# A nanobody against a nucleotidyltransferase domain-containing protein

Target, a nucleotidyltransferase domain-containing protein from an Alphaproteobacteria bacterium: MHTISEPFEAARFAASVVRRHIPDPSYKVFLFGSRADGSAHERSDIDIGIEGPAPVASAILAAIEDDLEEAPTLYSFDFVDFSRLPEKVRQVAQTRTSL

Starting nanobody, numbered sequentially along the chain: QVQLVESGGGLVQAGGSLRLSCAASGALSSFLVMTWFRQAPGKEREFVAAVLARSGDTTYLPSVKGRFTISRDNAKNTVYLQMSSLKPEDTAVYYCGGYERSSRRGGLIETYWGQGTQVTVSS

Predicted complex (target, then binder):
Amino acid sequence: MHTISEPFEAARFAASVVRRHIPDPSYKVFLFGSRADGSAHERSDIDIGIEGPAPVASAILAAIEDDLEEAPTLYSFDFVDFSRLPEKVRQVAQTRTSL
Amino acid sequence: QVQLVESGGGLVQAGGSLRLSCAASGALSSFLVMTWFRQAPGKEREFVAAVLARSGDTTYLPSVKGRFTISRDNAKNTVYLQMSSLKPEDTAVYYCGGYERSSRRGGLIETYWGQGTQVTVSS
Repeated sequence: MHTISEPFEAARFAASVVRRHIPDPSYKVFLFGSRADGSAHERSDIDIGIEGPAPVASAILAAIEDDLEEAPTLYSFDFVDFSRLPEKVRQVAQTRTSL
Repeated sequence: QVQLVESGGGLVQAGGSLRLSCAASGALSSFLVMTWFRQAPGKEREFVAAVLARSGDTTYLPSVKGRFTISRDNAKNTVYLQMSSLKPEDTAVYYCGGYERSSRRGGLIETYWGQGTQVTVSS
């Protein structure tokens, strides 16, 4: 099977992994950071955020991370639960691409 | 363990300016977000400003927008809060905060706080 070489395709694959664990649509999954604002270099990490009504349980976050490590891509993912940040702080990630 | 140390507080007259510094013992690039909060006597701690460590995106408490600027210097591992047009209601202890990604083990975030620095604005 082909390795995913396109960053946005890799990001959408990561989002599908997240959705297998968190099907609740009140949680939003998005790309943020350098890939979202266009400042990424070729080998930049792919920053994936999730935000919803409550912090995601740590066991679920760990399971997502384990599955992301098996993704067929050379990109590394950084996965962040924004629900763990105070509401006013979450607004700092103003550039988001919905996944 | 990352340590955050604030400095630059003091007494200043209304309309004046002051720059707060927050020195980190580790690299700022390991943080997702750096913040300033403040707490006036008898009040709850209040968000002031945040900066996203990689993109530089910022957000501010509405009452300070246009008067305060958060910034960072990654070479010095320091976050700044430049305050201008200061008002007596800005009087508070200002706390630097940091939200660090806890390694690459999913979306865990570790929170760090400094000890605070007093800002007093006299009329």

All structures and binding effects here are model predictions, and none is an experimental finding.

## CDR3 and the target's helices

The first mutant, R105V, was predicted to bind more strongly than the starting design. Arg105 in the binder's CDR3 had made no steady contact, whereas valine packed against the target's helical Leu61 and Ala62. Binder Leu108 also reached target Leu61. A compact nonpolar side chain probably suited this hydrophobic patch better than a long, charged one. The mutant became the best design so far, and only such improvements were carried forward.

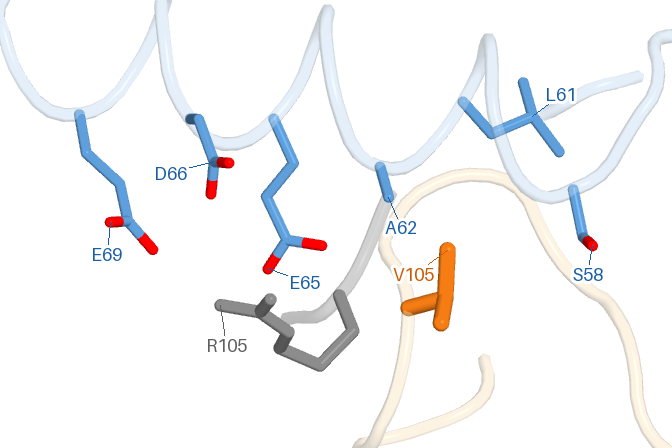
R105V near target Leu61 and Ala62, with the old side chain gray, the new one orange and target residues blue. Only one of the repeated predictions is pictured each time, with dashes for its possible hydrogen bonds; the text follows the consensus of the predictions, so the two can differ.

Predicted engagement of the target fell sharply with V33Y+L108W. Binder Val33 in CDR1 had rested on target Val89, and Leu108 on target Ser58, Leu61 and Arg84. The mutant could not be placed reliably on the target, so its contacts were unknown. Either aromatic ring may have been too bulky.

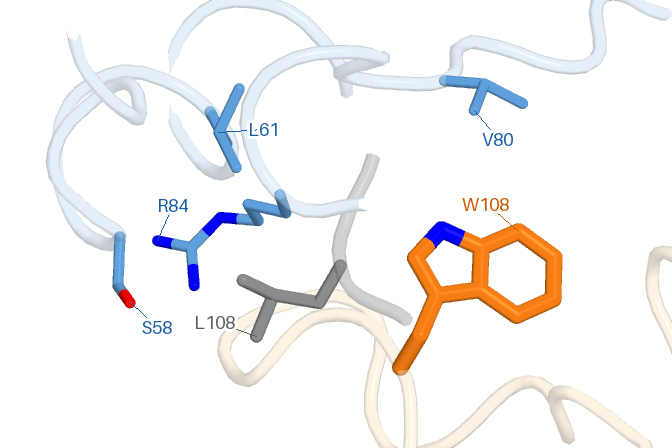
L108W beside target Ser58, Leu61, Val80 and Arg84.

## CDR2 and the acidic patch

With R54Y+R101F in place, predicted binding was much weaker than for the best design so far. Binder Arg54 in CDR2 had formed salt bridges with target Asp47 and Asp78. Tyrosine instead lay against target Phe32 and Gly33, hydrogen bonding to the latter's backbone. In CDR3, Phe101 kept arginine's contact with target Val80 but lost Asp78. Removing both positive charges beside an acidic surface may have been costly.

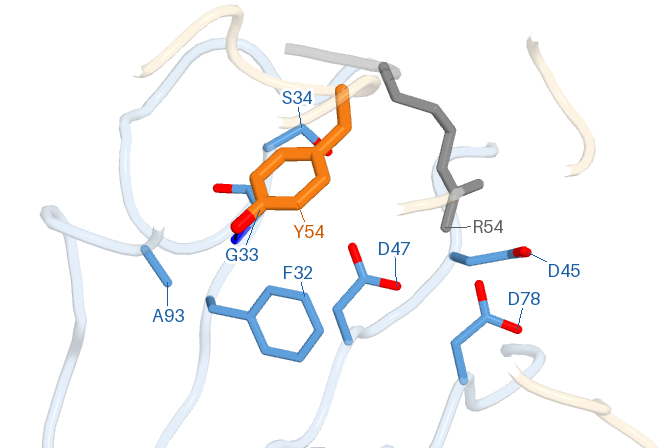
R54Y among target Phe32, Gly33, Asp45, Asp47 and Asp78.

The A53V+G56P mutant was expected to bind more strongly, and both edits were kept. Neither CDR2 residue had touched the target steadily, and afterwards only Pro56 grazed target Asp37. Elsewhere, binder Ser55 gained packing on target Gly33, and binder Val33 on target Val92. Proline and valine both restrict the backbone, so they may have steadied the loop in a useful shape.

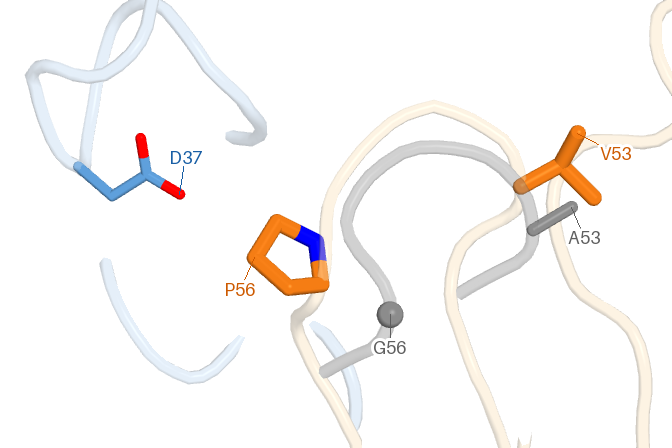
G56P and A53V, shown with target Asp37.

Modelled engagement was essentially unchanged by R54K. Lysine reproduced the salt bridges that binder Arg54 now made with target Asp45 and Asp78, suggesting that these did not depend on arginine's particular shape. Arg54 stayed.

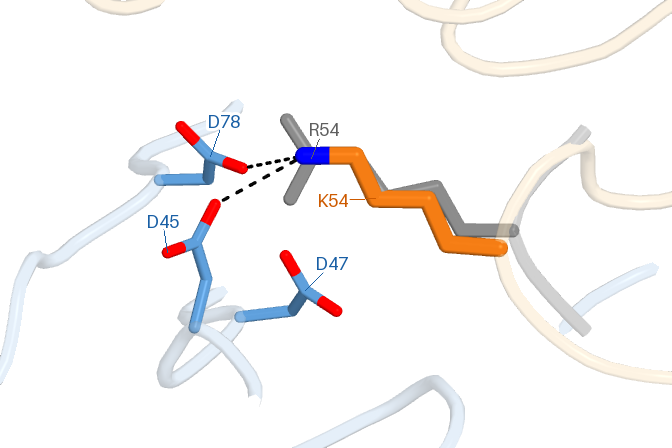
R54K facing target Asp45, Asp47 and Asp78.

With D57I+R101K, predicted binding was far weaker. Isoleucine removed the like-charge pairing of binder Asp57 with target Asp37 and packed on target Val92, while Lys101 preserved the salt bridge to target Asp78. Both looked reasonable locally, but binder Ala50, Ser55 and Thr58 lost their contacts with target Val92, Gly33 and Gln94, respectively. A disturbed CDR2 may have outweighed the gains.

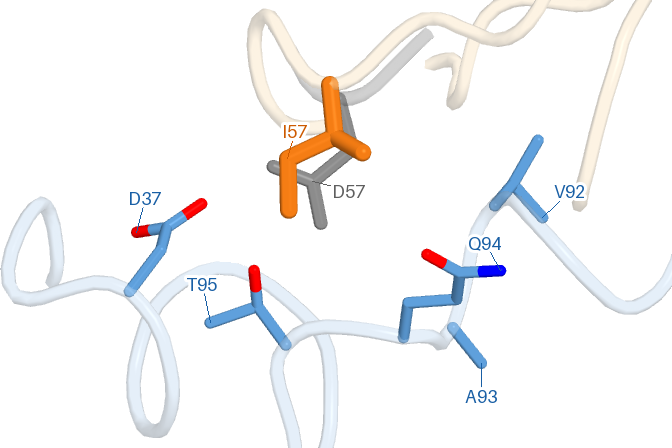
D57I near target Asp37, Val92 and Gln94.

## The surface from Arg84 to Val92

The L52R+L108I mutant was predicted to bind much less strongly. Arginine kept binder Leu52's contact with target Val92, adding packing on target Phe32 and a salt bridge to target Asp47. Ile108 retained only target Ser58, losing Leu61 and Arg84, and binder Ser55 left target Gly33. The lost packing, or the cost of burying a charge, could have outweighed the new salt bridge.

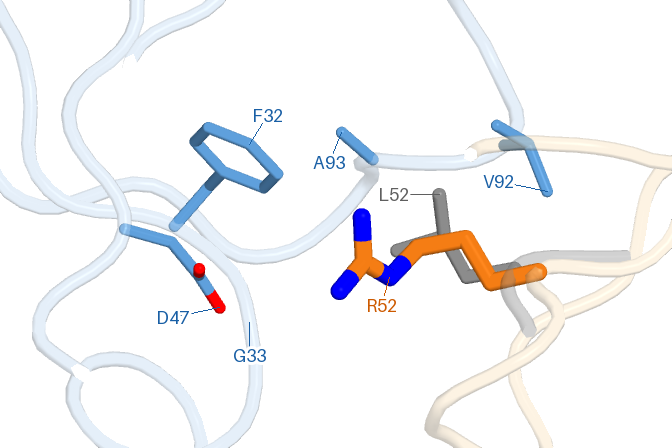
L52R beside target Phe32, Asp47 and Val92.

Computed engagement dropped steeply with V51I+Y99V. Binder position 51 only brushed target Val92 before and after. In CDR3, however, Tyr99 had spanned target Leu85, Pro86 and Val89, and valine reached only Leu85. Binder Leu32 also lost target Phe32. Removing a broad ring from this nonpolar surface was the likelier cause, though it was not tested alone.

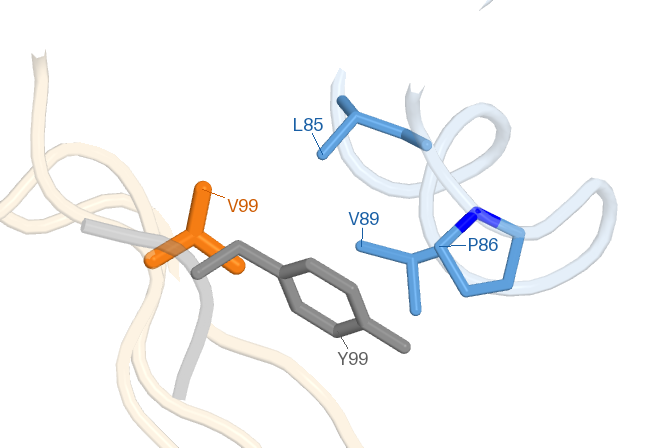
Y99V against target Leu85, Pro86 and Val89.

With S55T+L108S in place, predicted binding was stronger, and this mutant became the best design so far. Thr55 extended serine's packing from target Gly33 to Ser34. Ser108 gave up leucine's contacts with target Ser58 and Leu61 but hydrogen bonded to target Arg84, on which binder Ile109 now packed too. Binder Val105 shifted from target Ala62 to Ser58, and binder Gly107 lost its backbone bond to target Phe79. Better CDR2 packing, a polar partner for Arg84, or both may have explained the gain.

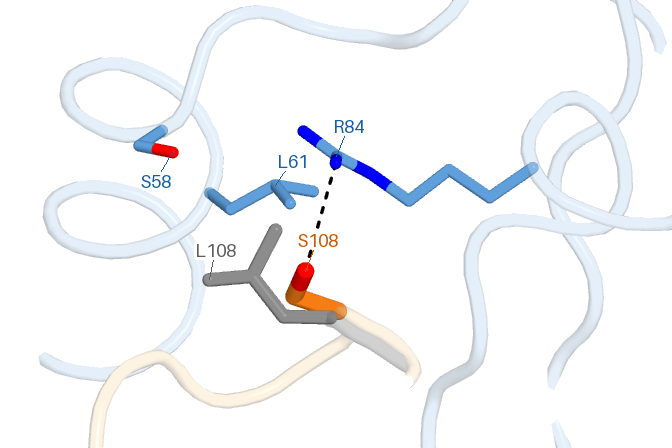
L108S near target Ser58, Leu61 and Arg84.

## The binder's basic residues

On this new background, R54K was again expected to bind about as strongly. Lysine matched arginine's salt bridges to target Asp45, Asp47 and Asp78, and binder Val33 lost target Val92 at no evident cost. The edit was not kept.

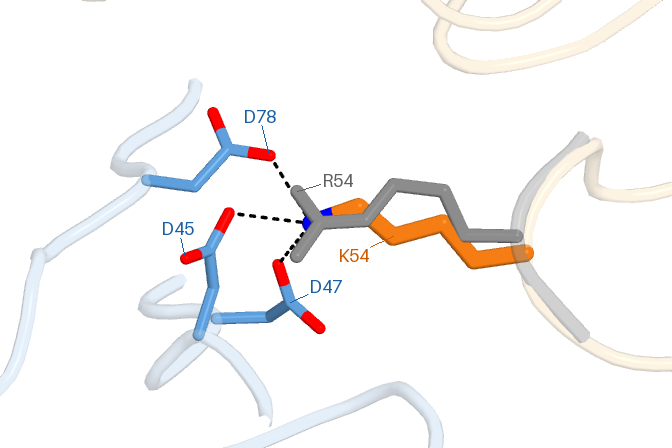
R54K with target Asp45, Asp47 and Asp78.

Predicted engagement waned greatly with T35I+R101K. Ile35 in CDR1 touched target Val89, as threonine had. Lys101 kept the salt bridge to target Asp78 and added another to target Glu65, plus a hydrogen bond to the backbone of target Phe79. Yet binder Phe37 lost target Val89, and Val105 lost target Ser58 and Leu61. The extra polar contacts apparently could not replace this packing.

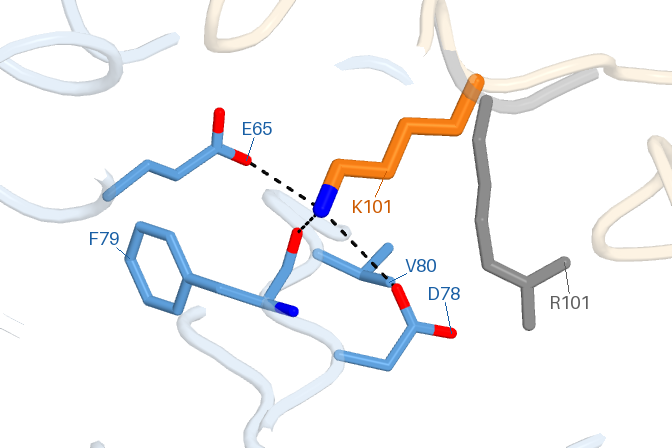
R101K among target Glu65, Asp78, Phe79 and Val80.

## The tip of CDR3

With T58Y+V105H, modelled binding was weaker. Tyr58 in CDR2 preserved threonine's backbone hydrogen bond to target Gln94. His105 abandoned valine's site on target Ser58 and Leu61 and only skimmed target Glu65, while binder Ser108 lost target Arg84 and Ile109 lost target Val80. The larger, more polar histidine probably fitted the helix poorly and unsettled its neighbours.

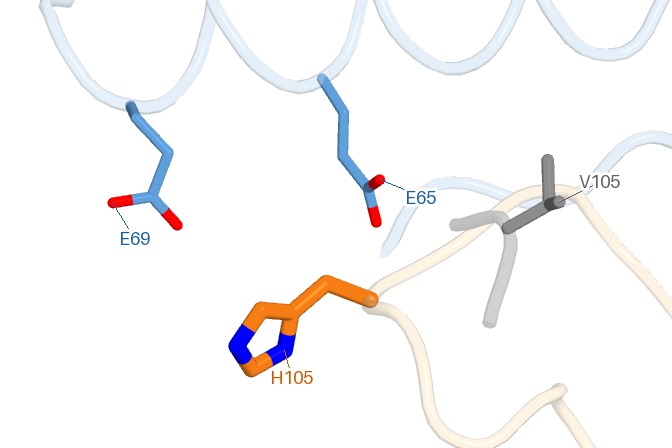
V105H near target Glu65 and Glu69, with the old binder overlaid on the new pose.

The G107V+S108T mutant was predicted to bind less strongly. Binder Gly107 had bonded backbone to backbone with Asp81 in a target strand, whereas valine packed on target Leu61 and Glu65. Thr108 lost serine's hydrogen bond to target Arg84, and binder Val105 left its helical site. These branched side chains may have prevented the loop from lying close to the strand.

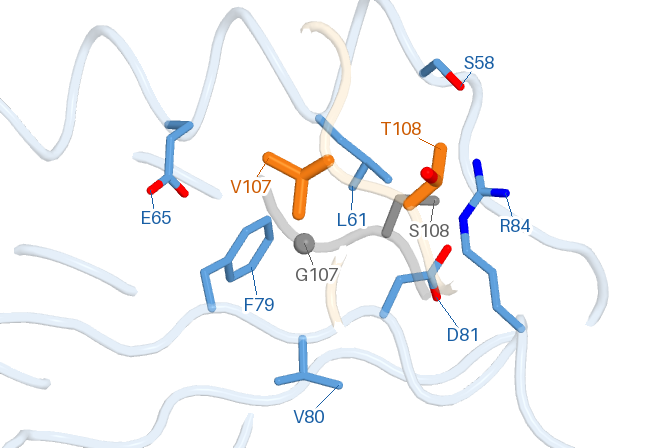
G107V and S108T amid target Leu61, Glu65, Asp81 and Arg84.

## Position 57 and the CDR3 contacts

Computed engagement held steady with D57Q+G106N. Gln57 replaced the like-charge pairing with a hydrogen bond to target Asp37 and also bonded to the backbone of target Gln94. Binder Gly106 had bonded to target Glu65 through its backbone; asparagine also bonded to Glu65 and packed on it and on target Phe79. These contacts did not explain the lack of gain, and neither edit was kept.

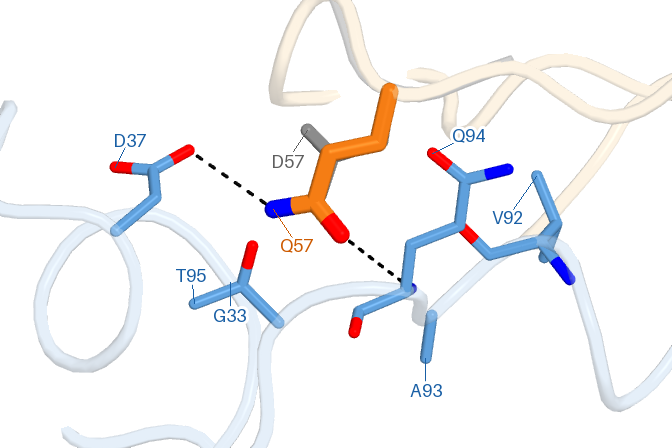
D57Q near target Asp37, Val92 and Gln94.

With D57N+Y99R in place, predicted binding was far weaker. Asn57 removed the charge near target Asp37, packed on target Val92 and bonded to its backbone. Arg99 kept only Pro86 of tyrosine's target partners. The pose shifted, separating binder Leu32, Val33 and Thr35 from target Phe32, Val92 and Val89, respectively. As with valine earlier, losing the ring at 99 probably weakened the hydrophobic contact.

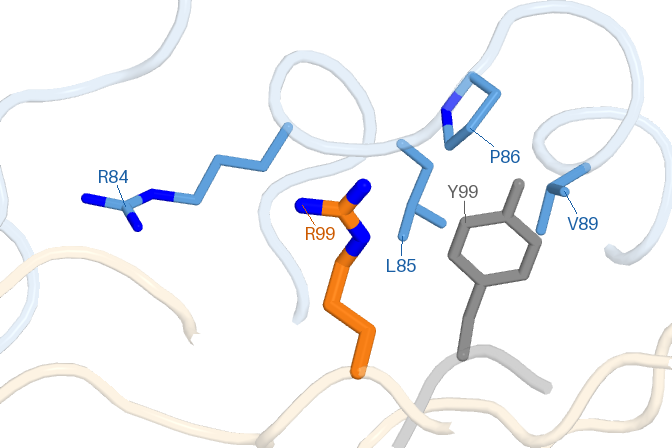
Y99R beside target Arg84, Leu85, Pro86 and Val89.

The D57S+I109T mutant was expected to bind much less strongly. Ser57 traded the repulsion from target Asp37 for contact with target Val92. Binder Ile109 had packed on target Val80, Arg84 and Leu85, but threonine offered only a hydrogen bond to Arg84. The pose moved, and binder Arg54 lost its salt bridge to target Asp47. Isoleucine may have been a hydrophobic anchor that threonine could not replace.

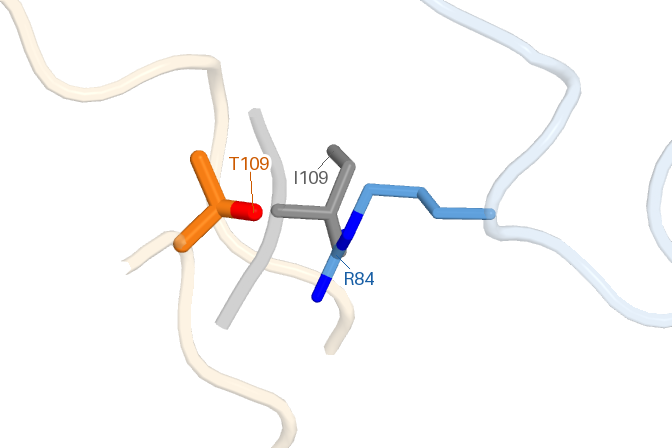
I109T near target Arg84, with the old binder superimposed on the new pose.

## CDR2 and CDR3 across the target's strands

Predicted engagement declined sharply with R54Y+G107D. Neither new residue held a steady contact, so binder Arg54's salt bridges and Gly107's backbone bond to target Asp81 disappeared. Binder Gly106 also lost target Glu65, and Ser108 its hydrogen bond to target Arg84. Aspartate may have been repelled by the acidic surface or lacked glycine's flexibility, although Tyr54 could have contributed.

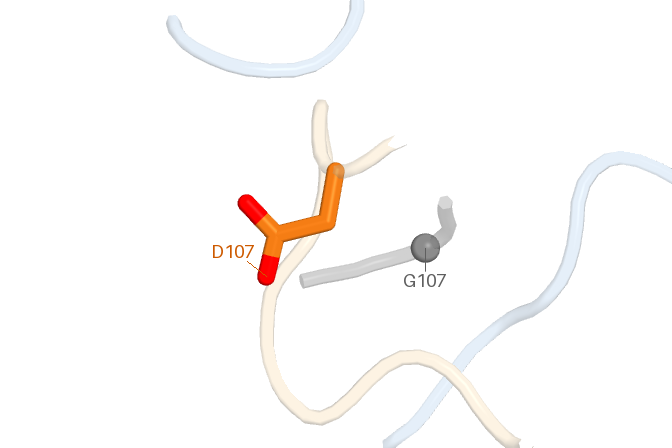
G107D, with the old binder overlaid on the new pose and no target residue near enough to draw.

With L52H+S108N, modelled binding was much weaker. Binder Leu52 had packed on target Val92, whereas histidine only grazed it and target Phe32. Asn108 preserved serine's interactions with target Arg84, but binder Val105 lost target Leu61. Poorer nonpolar packing in either loop was a plausible cause.

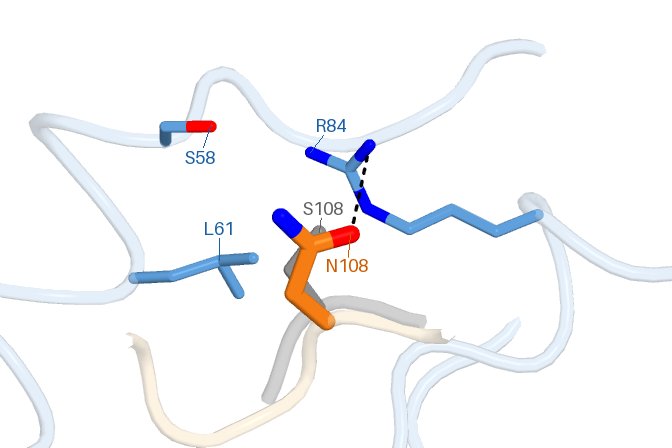
S108N beside target Ser58, Leu61 and Arg84.

The R54G+G106K mutant was predicted to bind about as strongly and was not kept. Gly54 lost all of arginine's salt bridges, while binder Leu52 gained packing on target Phe32 and Ala93. Lys106 exchanged glycine's backbone bond to target Glu65 for packing on Glu65 and Phe79. Either the salt bridges were worth less than they appeared, or the new packing compensated for them.

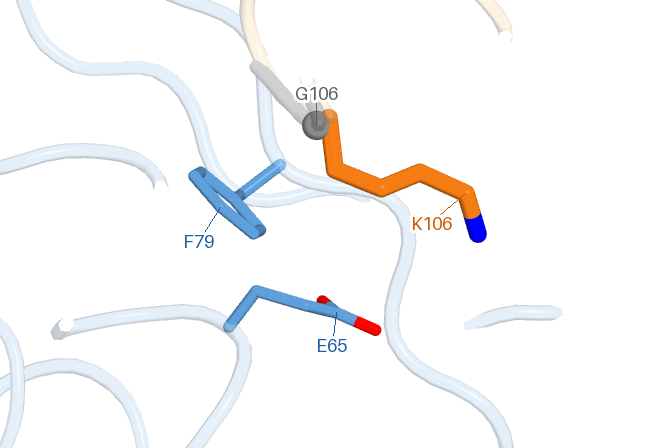
G106K against target Glu65 and Phe79.

## The interface as a whole

The best design overall came from the S55T+L108S mutant and carried A53V+S55T+G56P+R105V+L108S. It was predicted to bind far more strongly than the starting nanobody, with a confidently modelled interface.

Final sequence: QVQLVESGGGLVQAGGSLRLSCAASGALSSFLVMTWFRQAPGKEREFVAAVLVRTPDTTYLPSVKGRFTISRDNAKNTVYLQMSSLKPEDTAVYYCGGYERSSRVGGSIETYWGQGTQVTVSS

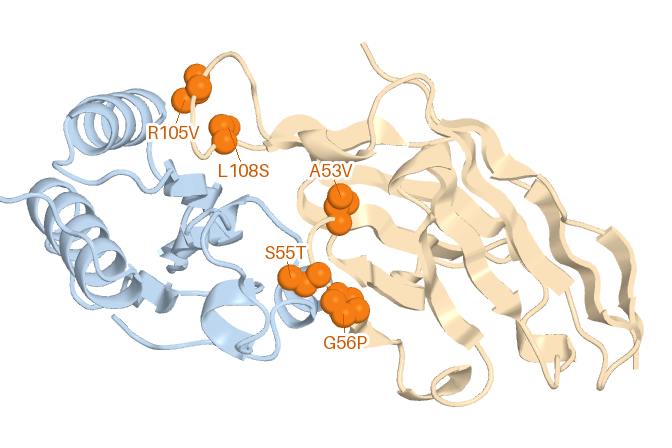
The final complex, with the target pale blue, the binder pale orange and side chains changed from the start as orange spheres.

The predictions favored nonpolar coverage of target Leu85, Pro86, Val89 and Val92. On the binder, this meant an aromatic ring at 99 and aliphatic side chains at 33, 52 and 109, supported by Thr35 and the framework's Phe37 and Phe47. In CDR3, they favored a compact hydrophobe at 105 against target Leu61, glycine at 107 beside target Asp81, and serine at 108 facing target Arg84. In CDR2, they favored Val53 with Pro56, and Thr55 against target Gly33 and Ser34.

At the acidic patch, the predictions favored keeping binder Arg101 by target Asp78, since every mutant replacing it did far worse. Binder position 54 was more forgiving, accepting lysine and, alongside Lys106, glycine. No mutant that removed the charge of binder Asp57 improved predicted binding.

The modelled results argued against aromatics at binder positions 33, 54 and 108, polar replacements at 52, 105 and 109, losing the ring at 99, and adding a side chain at 107. Only R105V and R54K were tested alone, so the other preferences remain inferences from paired edits. Across these mutants, a new hydrogen bond or salt bridge seldom made up for lost packing in the predictions.